# Mutating a minibinder against an HK97 gp10 family phage protein

The target is an HK97 gp10 family phage protein from Bacillota.

Target sequence: MADGFDFSEMEEFTRQLMDLAVQRMPRESKKFLRDEGNKLKKDTKAKAKQKVKKDKGIYQKSIKRGKVYKFNGNQLSIRTYSNAPHAHLIEHGHRIIGKDGSEHGFKQGEHVFEDSVREFHDKFISDVEDFVDEMLEQGLR

Starting binder sequence: MSLELLKRINRRLGEKFRVVKEKDGEVYRFFLVVEENGEIKLFLLPARLFYDKEKGVIEITIKIEEIELPEEIKELVKEVIKEEEK

The predicted pose of the binder on its target:
């Protein structure tokens, strides 16, 4: 269903509406994202601790929550990621490579992030539902 | 309109219109129906939990948009209001 406006046909009016639309993001949205990001980081670190034990916790400790940021106009986002140089290899699998670069076989991926996101899914949906309810309670018209 | 009625409307809309499938996964549409100055307004809150395998990140995204009430949604709102009047 069309939203009633074509951006290219009403640039001046649309610019004013875009400014107003950005201001409509709920005040608690950044807090919500930070809280969800912290929960996801915690779950991902726990998964990493279970699955990646040989590195004295370096991979676990590399898992971070980013800052809230805007993307494509007025949407808000947050990331959970690893800053470890070899995070991709741990996740998806890799040739078993000695420090000298020689290959000794293949190690299956640990799927730390893939499993973490899958296991977080239902909590995320429930948390968004609670967030909507809280917005209604706090902003009662 | 009471807070409980607004919550019921939001839940009923979610039950019917929650999930939209996209190329890279699902977007979960949440609704926020509010009353402002005697007018019922509808906000769409698309929420996404996405694992970007190439970048190695999990991204959580929310957006909020004010939208016009489609007839399907107006009818559902009317149904929920009728149920509360029992």
């Amino acid at each position: 269903m069309a939203d009633g406006f074509d951006f290219s046909e009403m640039e001046e009016f649309t610019r004013q509406l875009m400014d107003l639309a950005v201001q409509r993001m709920p005040r608690e949205s950044k807090k919500f994202l930070r809280d969800e990001g912290n929960k996801l980081k915690k779950d991902t670190k726990a998964k990493a601790k279970q699955k990646v034990k040989k590195d004295k916790g370096i991979y676990q400790k590399s898992i971070k929550r980013g800052k809230v940021y805007k993307f494509n106009g007025n949407q808000l986002s947050i990331r959970t990621y690893s800053n470890a140089p070899h995070a991709h290899l741990i996740e998806h699998g890799h040739r078993i490579i000695g420090k000298d670069g020689s290959e000794h076989g293949f190690k299956q991926g640990e799927h730390v992030f893939e499993d973490s996101v899958r296991e977080f899914h239902d909590k995320f949906i429930s948390d968004v539902e609670d967030f909507v309810d809280e917005m209604l309670e706090q902003g009662l018209r | 309109m009471s807070l409980e009625l607004l919550k019921r409307i939001n839940r009923r809309l979610g039950e019917k219109f929650r999930v939209v499938k996209e190329k890279d996964g699902e977007v979960y549409r949440f609704f926020l129906v509010v009353e402002e100055n005697g007018e019922i307004k509808l906000f769409l809150l698309p929420a996404r939990l996405f694992y970007d395998k190439e970048k190695g990140v999990i991204e959580i995204t929310i957006k909020i948009e004010e939208i016009e009430l489609p007839e399907e949604i107006k009818e559902l709102v009317k149904e929920v209001i009728k149920e509360e009047e029992k």

All structures and outcomes here are computed predictions, and none has been tested by experiment.

Trial 1. The binder takes Lys7→Gln/Glu66→Asp. Lys7, on its first helix, lies against the target's Asp133 and forms a salt bridge with Glu137, while Glu66 has no lasting contact. Here's what the pair does: it lowers predicted affinity. Gln7 keeps only the Asp133 contact, Asp66 grazes target Leu17, and binder Ile64 leaves target Met25. Removing a positive charge beside two acidic residues is the likeliest cost.

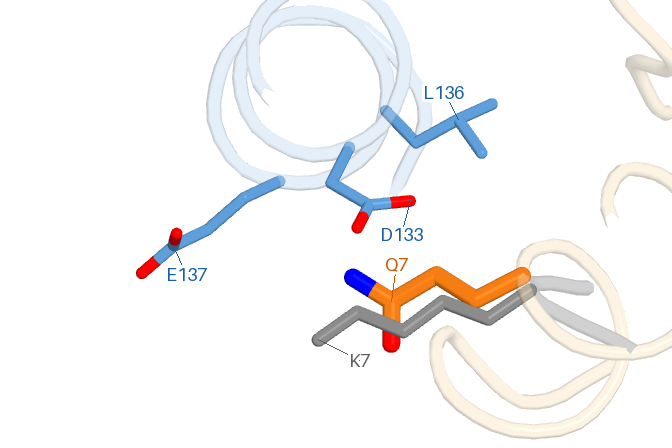
Lys7→Gln beside Asp133, Leu136 and Glu137, with the old side chain in gray, the new one in orange and target residues in blue. Throughout, dashed lines are the polar contacts of just the one model drawn; a bond that most other predictions lack is treated as absent in the text.

Trial 2. Met1→Tyr/Phe43→Glu alters the binder's first residue and one on its third strand, neither in steady contact with the target. This variant is predicted to be a weaker binder than the running best. The new residues find no partners either, and binder Ile64 again loses target Met25. The contacts offer no clear explanation.

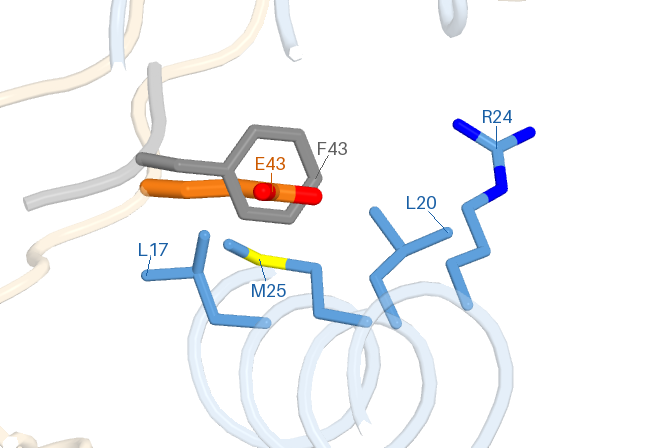
Phe43→Glu, with target Leu17, Leu20, Arg24 and Met25.

Trial 3. In Leu45→Glu/Lys63→Leu, the binder's third strand gives up a leucine that brushes target Val128 and Phe131, and a loop gives up a lysine resting on target Gln75. As modelled, the binder underperforms the running best. Glu45 makes no stable contact, Leu63 only skims target Asn74 and Gln75, and the binder shifts, losing the hydrogen bond from its Tyr28 to target His121. A carboxylate probably suits the nonpolar patch by position 45 poorly, though either mutation could be responsible.

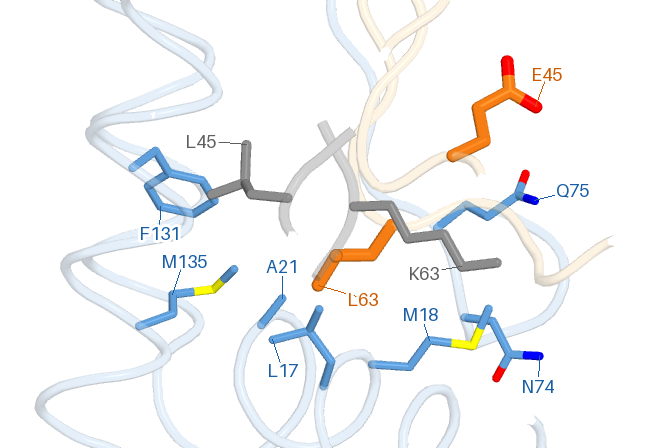
Leu45→Glu and Lys63→Leu, with target residues including Asn74, Gln75, Phe131 and Met135.

Trial 4. Next is Arg11→Ala/Ile62→Tyr. Binder Arg11 lightly touches target Asp133, while Ile62, on the fourth strand, sits against target Phe32 and Leu33 and pairs its backbone with Leu76. The mutations leave predicted affinity about unchanged, and the starting design stays. Ala11 is out of contact, and Tyr62 keeps the backbone bond and Leu33 while trading Phe32 for target Ser29 and Phe131. There seems to be room for a ring here, with no evident benefit.

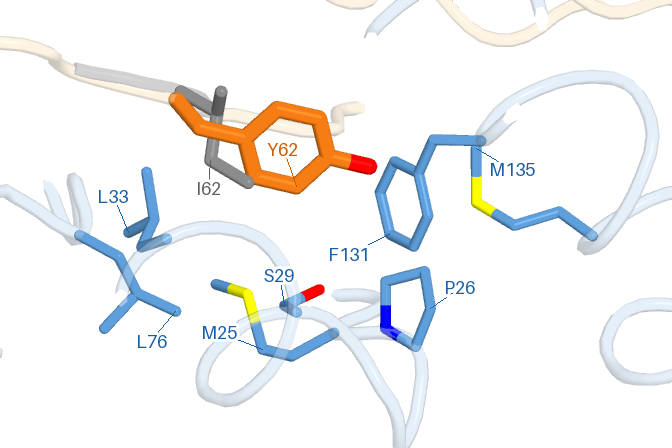
Ile62→Tyr among target residues including Ser29, Leu33, Leu76 and Phe131.

Trial 5. Phe30→Met/Tyr51→Ser replaces two of the binder's rings. Phe30, on the second strand, covers target Ile125, Val128 and Glu129. Tyr51, on the third, hydrogen bonds to target Glu91 and meets Phe113, Glu114 and Val117. The variant is computed to be a much weaker binder than the running best. Met30 loses Ile125, and Ser51 scarcely reaches Phe113 and Val117. Thinner packing on the target's helices is a plausible cause, but this trial cannot say which ring matters more.

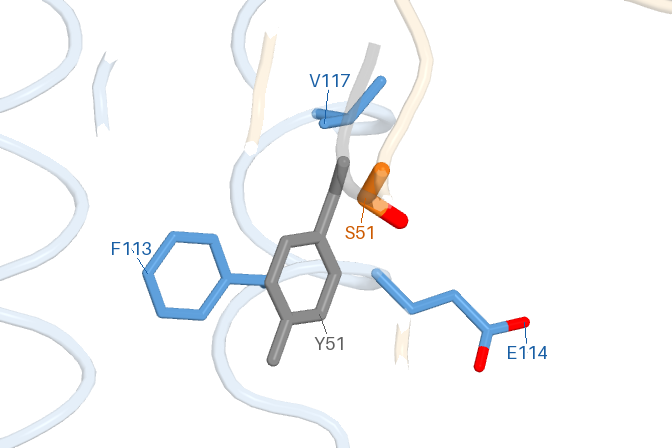
Tyr51→Ser near target Phe113, Glu114 and Val117, with the old binder laid onto the new pose.

Trial 6. Leu49→Met/Tyr51→Arg changes the same tyrosine along with a third-strand neighbor that nestles among target Val117, Phe120, His121 and Phe124. In the prediction, the binder performs like the running best, and the pair is not kept. Met49 retains the leucine's partners, while Arg51 holds only target Phe113. Tyrosine's wider contacts thus look dispensable, which casts suspicion on the loss of binder Phe30 in trial 5.

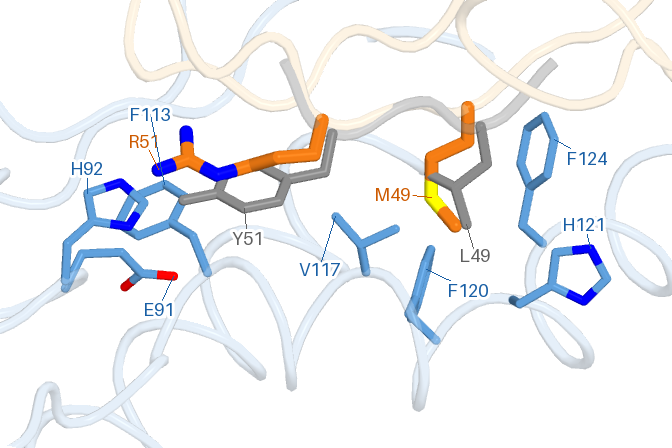
Leu49→Met and Tyr51→Arg, with target residues including Glu91, Phe113, Val117 and Phe124.

Trial 7. The mutations are Tyr28→Ile/Ile58→Trp. Binder Tyr28 hydrogen bonds to target His121 and touches Ile125. On the fourth strand, Ile58 contacts target Leu40, Phe113 and Val117 and pairs its backbone with Thr80. Together the changes lower predicted affinity. Ile28 gives up His121 and lies on target Phe124 and Ile125. Trp58 keeps the old partners and adds target Gly37, Lys41, Arg79 and a hydrogen bond to Thr44. More contact need not mean a better fit: the indole may crowd this site, or the missing His121 bond may count.

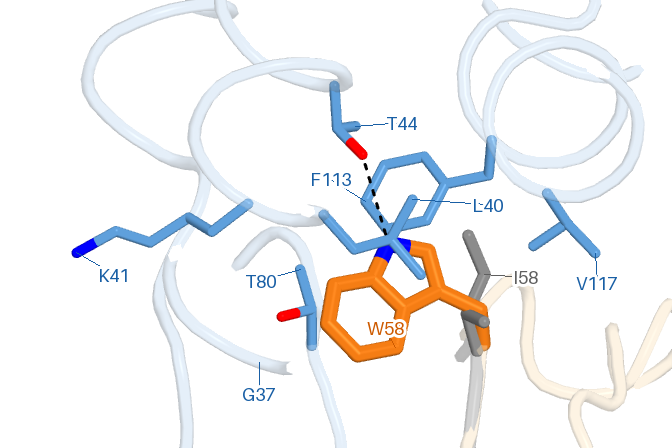
Ile58→Trp among target residues including Leu40, Thr44, Thr80 and Phe113.

Trial 8. Thr61→Lys/Lys78→Glu replaces a fourth-strand threonine that touches target Gln75 and hydrogen bonds to Ser77, plus a lysine on the binder's second helix with no steady partner. This variant is predicted to be a stronger binder than the running best, and both mutations carry forward. Lys61 keeps Gln75 but drops the Ser77 bond, and Glu78 stays out of contact. Elsewhere, binder Leu45 settles onto target Phe131, and binder Tyr51 moves its hydrogen bond from target Glu91 to His92. These adjustments may help, but the mutated residues' own contacts don't explain the gain.

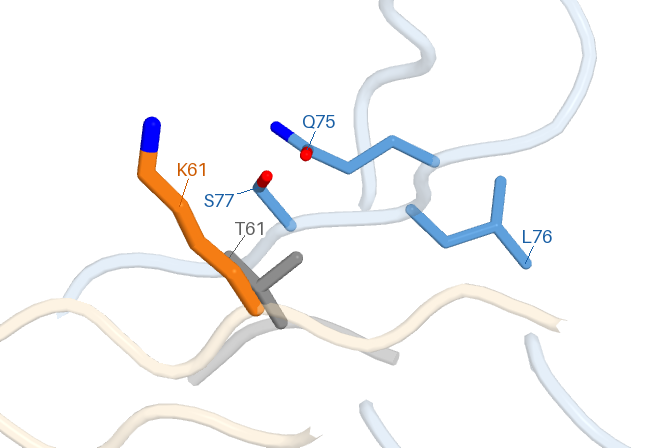
Thr61→Lys beside target Gln75, Leu76 and Ser77.

Trial 9. Val34→Ala/Leu45→Tyr shrinks one binder strand residue and enlarges another. In the running best, Val34 touches target Leu140 and Leu45 touches target Phe131. As modelled, the binder underperforms by a wide margin. Ala34 now meets target Leu17, and Tyr45 spreads over target Met25, Val128 and Phe131, hydrogen bonding to Ser29. A salt bridge from binder Arg11 to target Asp133 disappears. The tyrosine may be too bulky for its site, or the alanine may leave the binder less well packed.

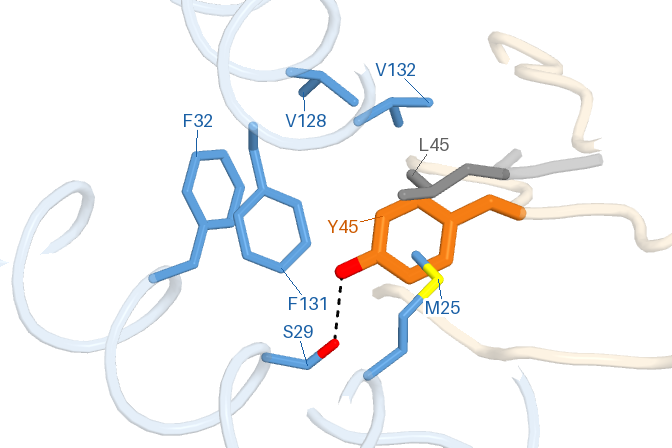
Leu45→Tyr among target residues including Met25, Ser29, Val128 and Phe131.

Trial 10. With Leu6→Tyr/Phe31→Leu, the binder changes a first-helix leucine lying on target Leu136 and a second-strand phenylalanine that just reaches target Val132. The effect is a large drop in predicted affinity. Tyr6 keeps Leu136 and adds target Phe13, Leu31 has no lasting contact, and the binder sits differently. The larger ring may push it out of place, or Phe31 may have been supporting its fold.

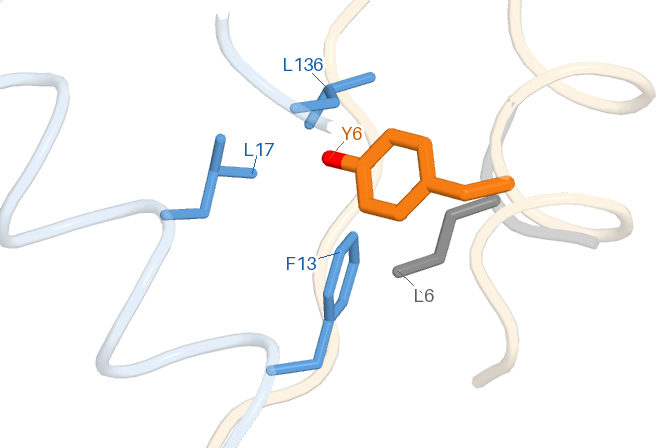
Leu6→Tyr near target Phe13, Leu17 and Leu136, with the old binder laid onto the new pose.

Trial 11. Leu49→Phe/Lys63→Arg revisits two binder positions. Leu49 currently touches target Val117, Phe120 and Phe124, and Lys63 rests on target Gln75. The variant is computed to bind more strongly than the running best and takes its place. Phe49 keeps the leucine's partners and adds target Leu40 and His121, while Arg63 reaches both Asn74 and Gln75 of the target. A phenyl ring plausibly fills this aromatic-lined pocket better than leucine or methionine, although the arginine may share the credit.

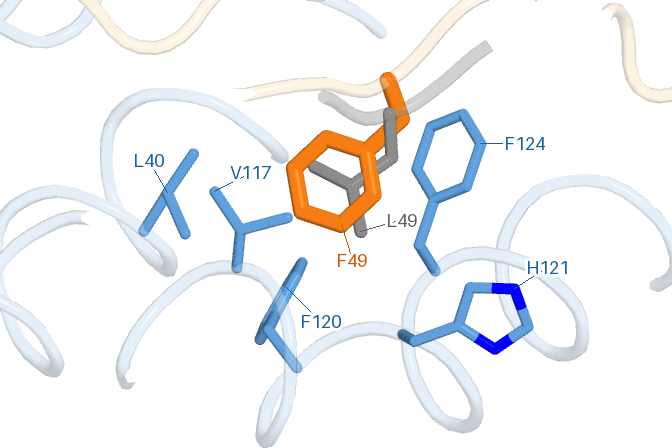
Leu49→Phe among target Leu40, Val117, Phe120, His121 and Phe124.

Trial 12. Arg18→Val/Val57→Ala shortens two binder side chains. Arg18, in a loop, touches target Ile125 and forms a salt bridge with Glu129, while fourth-strand Val57 lies across target Arg79 and Tyr81. The binder is predicted to fall far short of the running best. Val18 is out of contact, and Ala57 retains only Arg79. Losing the charge pair and uncovering the tyrosine could both contribute.

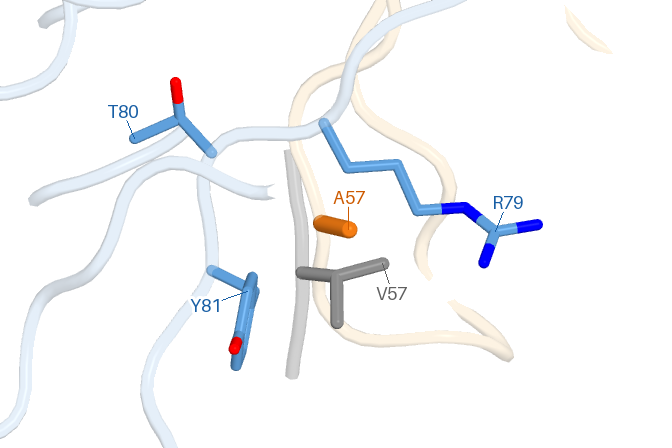
Val57→Ala beside target Arg79, Thr80 and Tyr81.

Trial 13. Phe30→Leu/Glu36→Asn falls on the binder's second strand, where Phe30 covers target Ile125, Val128 and Glu129, and Glu36 grazes target Thr14. The pair sharply lowers predicted affinity. Leu30 keeps Val128 and picks up target Phe131 but leaves Ile125 and Glu129, while Asn36 meets target Phe13 and Leu17. Binder Arg11 also loses a salt bridge to target Asp130. Like methionine, leucine misses Ile125, suggesting that the ring's reach matters.

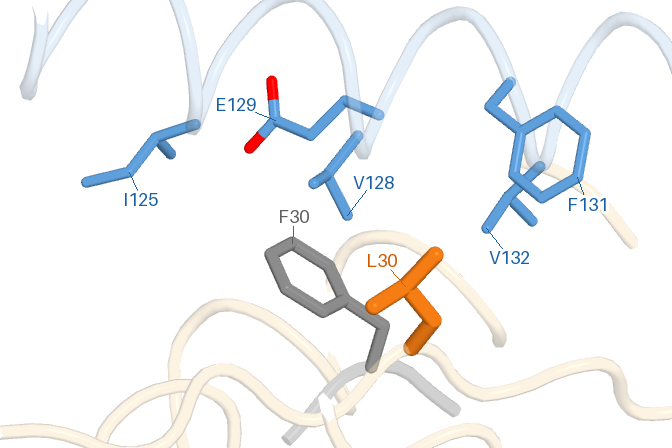
Phe30→Leu, with target Ile125, Val128, Glu129, Phe131 and Val132.

Trial 14. Phe30→Ile/Val34→Ile puts isoleucine at that same site and in place of binder Val34, which now contacts target Leu17. The variant is expected to be a far weaker binder than the running best. Ile30 touches target Val128 and Phe131, as leucine did, and Ile34 only brushes target Leu140. Binder Arg11 again loses target Asp130. Hydrophobicity alone appears insufficient at position 30, though Ile34 may add its own cost.

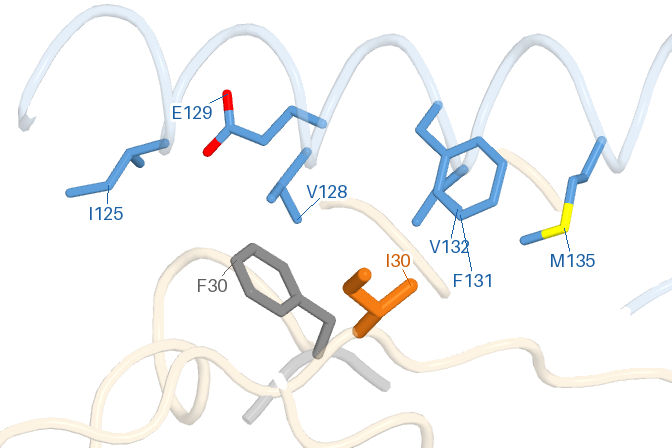
Phe30→Ile, with target residues including Ile125, Val128, Glu129 and Phe131.

Trial 15. In Phe43→Tyr/Lys55→His, the binder's phenylalanine starts on target Ala21, and its loop lysine sits near the likewise positive target Arg79. As modelled, the binder performs like the running best, which stays. Neither new residue holds a steady contact. Relief of the repulsion may offset the lost packing, or both may simply matter little.

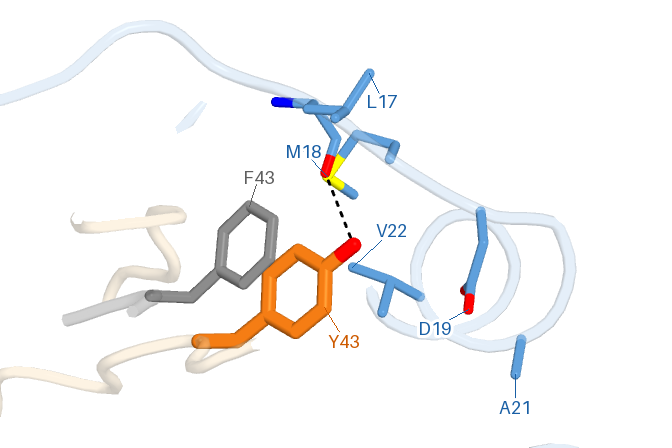
Phe43→Tyr near target residues including Leu17, Met18 and Ala21.

Trial 16. Leu3→Phe/Tyr28→Leu changes a binder helix residue touching target Leu136 and Glu137, and the second-strand tyrosine that hydrogen bonds to target His121. Predicted affinity stays about the same, and neither mutation is kept. Phe3 has the leucine's partners, and Leu28 lies on target Phe124 and Ile125 without the hydrogen bond. That bond seems optional, making binder Trp58 the likelier problem in trial 7.

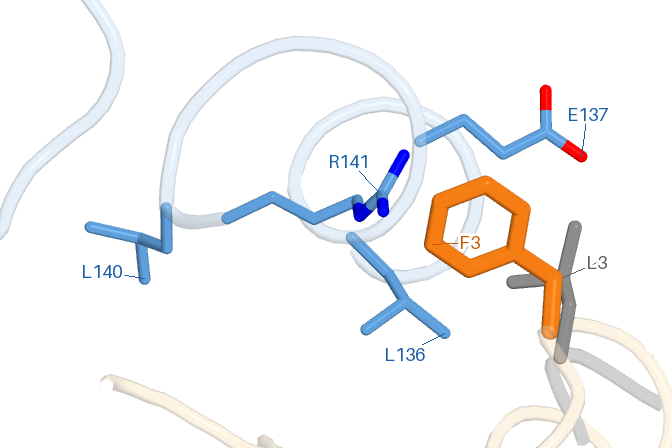
Leu3→Phe beside target Leu136, Glu137, Leu140 and Arg141.

Trial 17. Lys7→Tyr/Arg63→Ser removes two positive charges from the binder. Lys7 touches target Asp133 and pairs with Glu137, while Arg63 lies along target Asn74 and Gln75. This variant is predicted to bind much more weakly than the running best. Tyr7 contacts target Asp133, Leu136 and Glu137, with a hydrogen bond replacing the salt bridge. Ser63 keeps only Gln75, and binder Arg11 loses its bridge to target Asp130. Together with trial 1, this suggests the acidic patch prefers a cation at position 7, though neither trial isolates it.

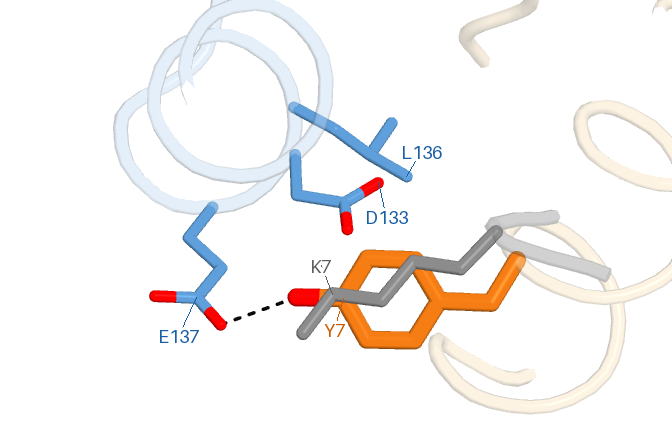
Lys7→Tyr beside target Asp133, Leu136 and Glu137.

Trial 18. Phe30→His/Leu32→Ala alters neighbors on the binder's second strand: the ring over target Ile125, Val128 and Glu129, and the leucine against target Val132 and Leu136. The binder is computed to underperform the running best badly. His30 loses Ile125, Ala32 hardly reaches Val132, and binder Leu6 comes off Leu136. A smaller, polar ring and a lone methyl group probably leave this hydrophobic stripe poorly covered.

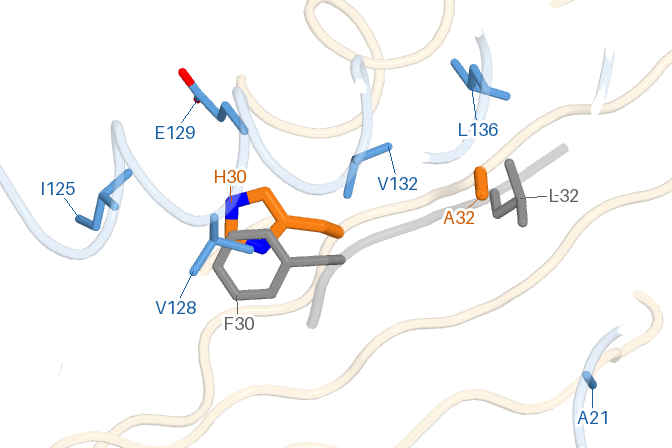
Phe30→His and Leu32→Ala, with target residues including Ile125, Val128, Val132 and Leu136.

Trial 19. Val34→Ile/Glu59→Asp adds a carbon to one binder side chain and takes one from another. Val34 touches target Leu17, while fourth-strand Glu59 hydrogen bonds to target Tyr69 and forms a salt bridge with Arg79. The pair greatly lowers predicted affinity. The binder can no longer be placed reliably, so its new contacts are unknown. Aspartate may be too short to serve both partners, but Ile34 also featured in the large loss of trial 14.

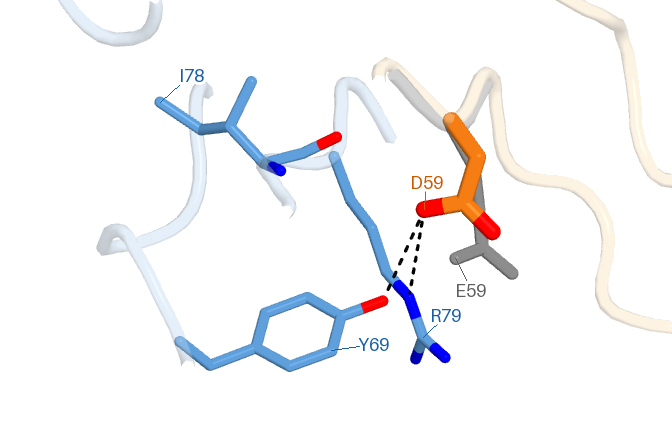
Glu59→Asp, with target Tyr69, Ile78 and Arg79.

The best design overall comes from trial 11 and carries Leu49→Phe/Thr61→Lys/Lys63→Arg/Lys78→Glu. It is predicted to bind far better than the starting design, with a confidently modelled interface.

Final binder sequence: MSLELLKRINRRLGEKFRVVKEKDGEVYRFFLVVEENGEIKLFLLPARFFYDKEKGVIEIKIRIEEIELPEEIKELVEEVIKEEEK

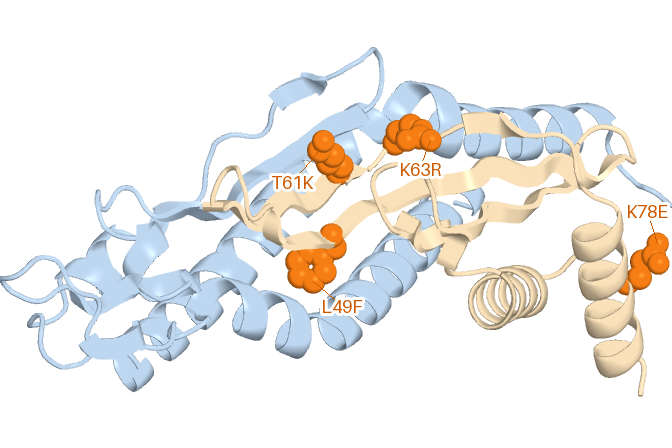
The final complex, with the target in pale blue, the binder in pale orange and side chains that differ from the start as orange spheres.

So what does this target want? Because the mutations came in pairs, lessons about single positions are inferences. The predictions favor a binder whose fourth strand pairs with a target strand, through backbone bonds from binder Ile58, Ile60 and Ile62 to target Thr80, Ile78 and Leu76. Alongside, the best design has Val57 over target Tyr81, Glu59 reaching target Tyr69 and Arg79, and long, basic side chains at 61 and 63 near target Gln75.

Against the target's helices, the predictions favor well-fitted hydrophobic residues: binder Phe49 in the pocket formed by target Leu40, Val117, Phe120 and Phe124, binder Phe30 on target Ile125 and Val128, and leucines at binder positions 6, 32 and 45. Every replacement of Phe30 loses Ile125 and accompanies a large predicted drop. Positive charges at binder Lys7, Arg11 and Arg18 complement the target's Glu129, Asp130, Asp133 and Glu137.

Binder positions 3, 28, 51, 55 and 62 each tolerate at least one substitute. The predictions argue against neutralizing 7 or 18, shortening 32, 57 or 59, replacing Val34, putting glutamate at 43 or 45, and adding bulky rings at 6, 45 or 58, even when those rings touch more of the target.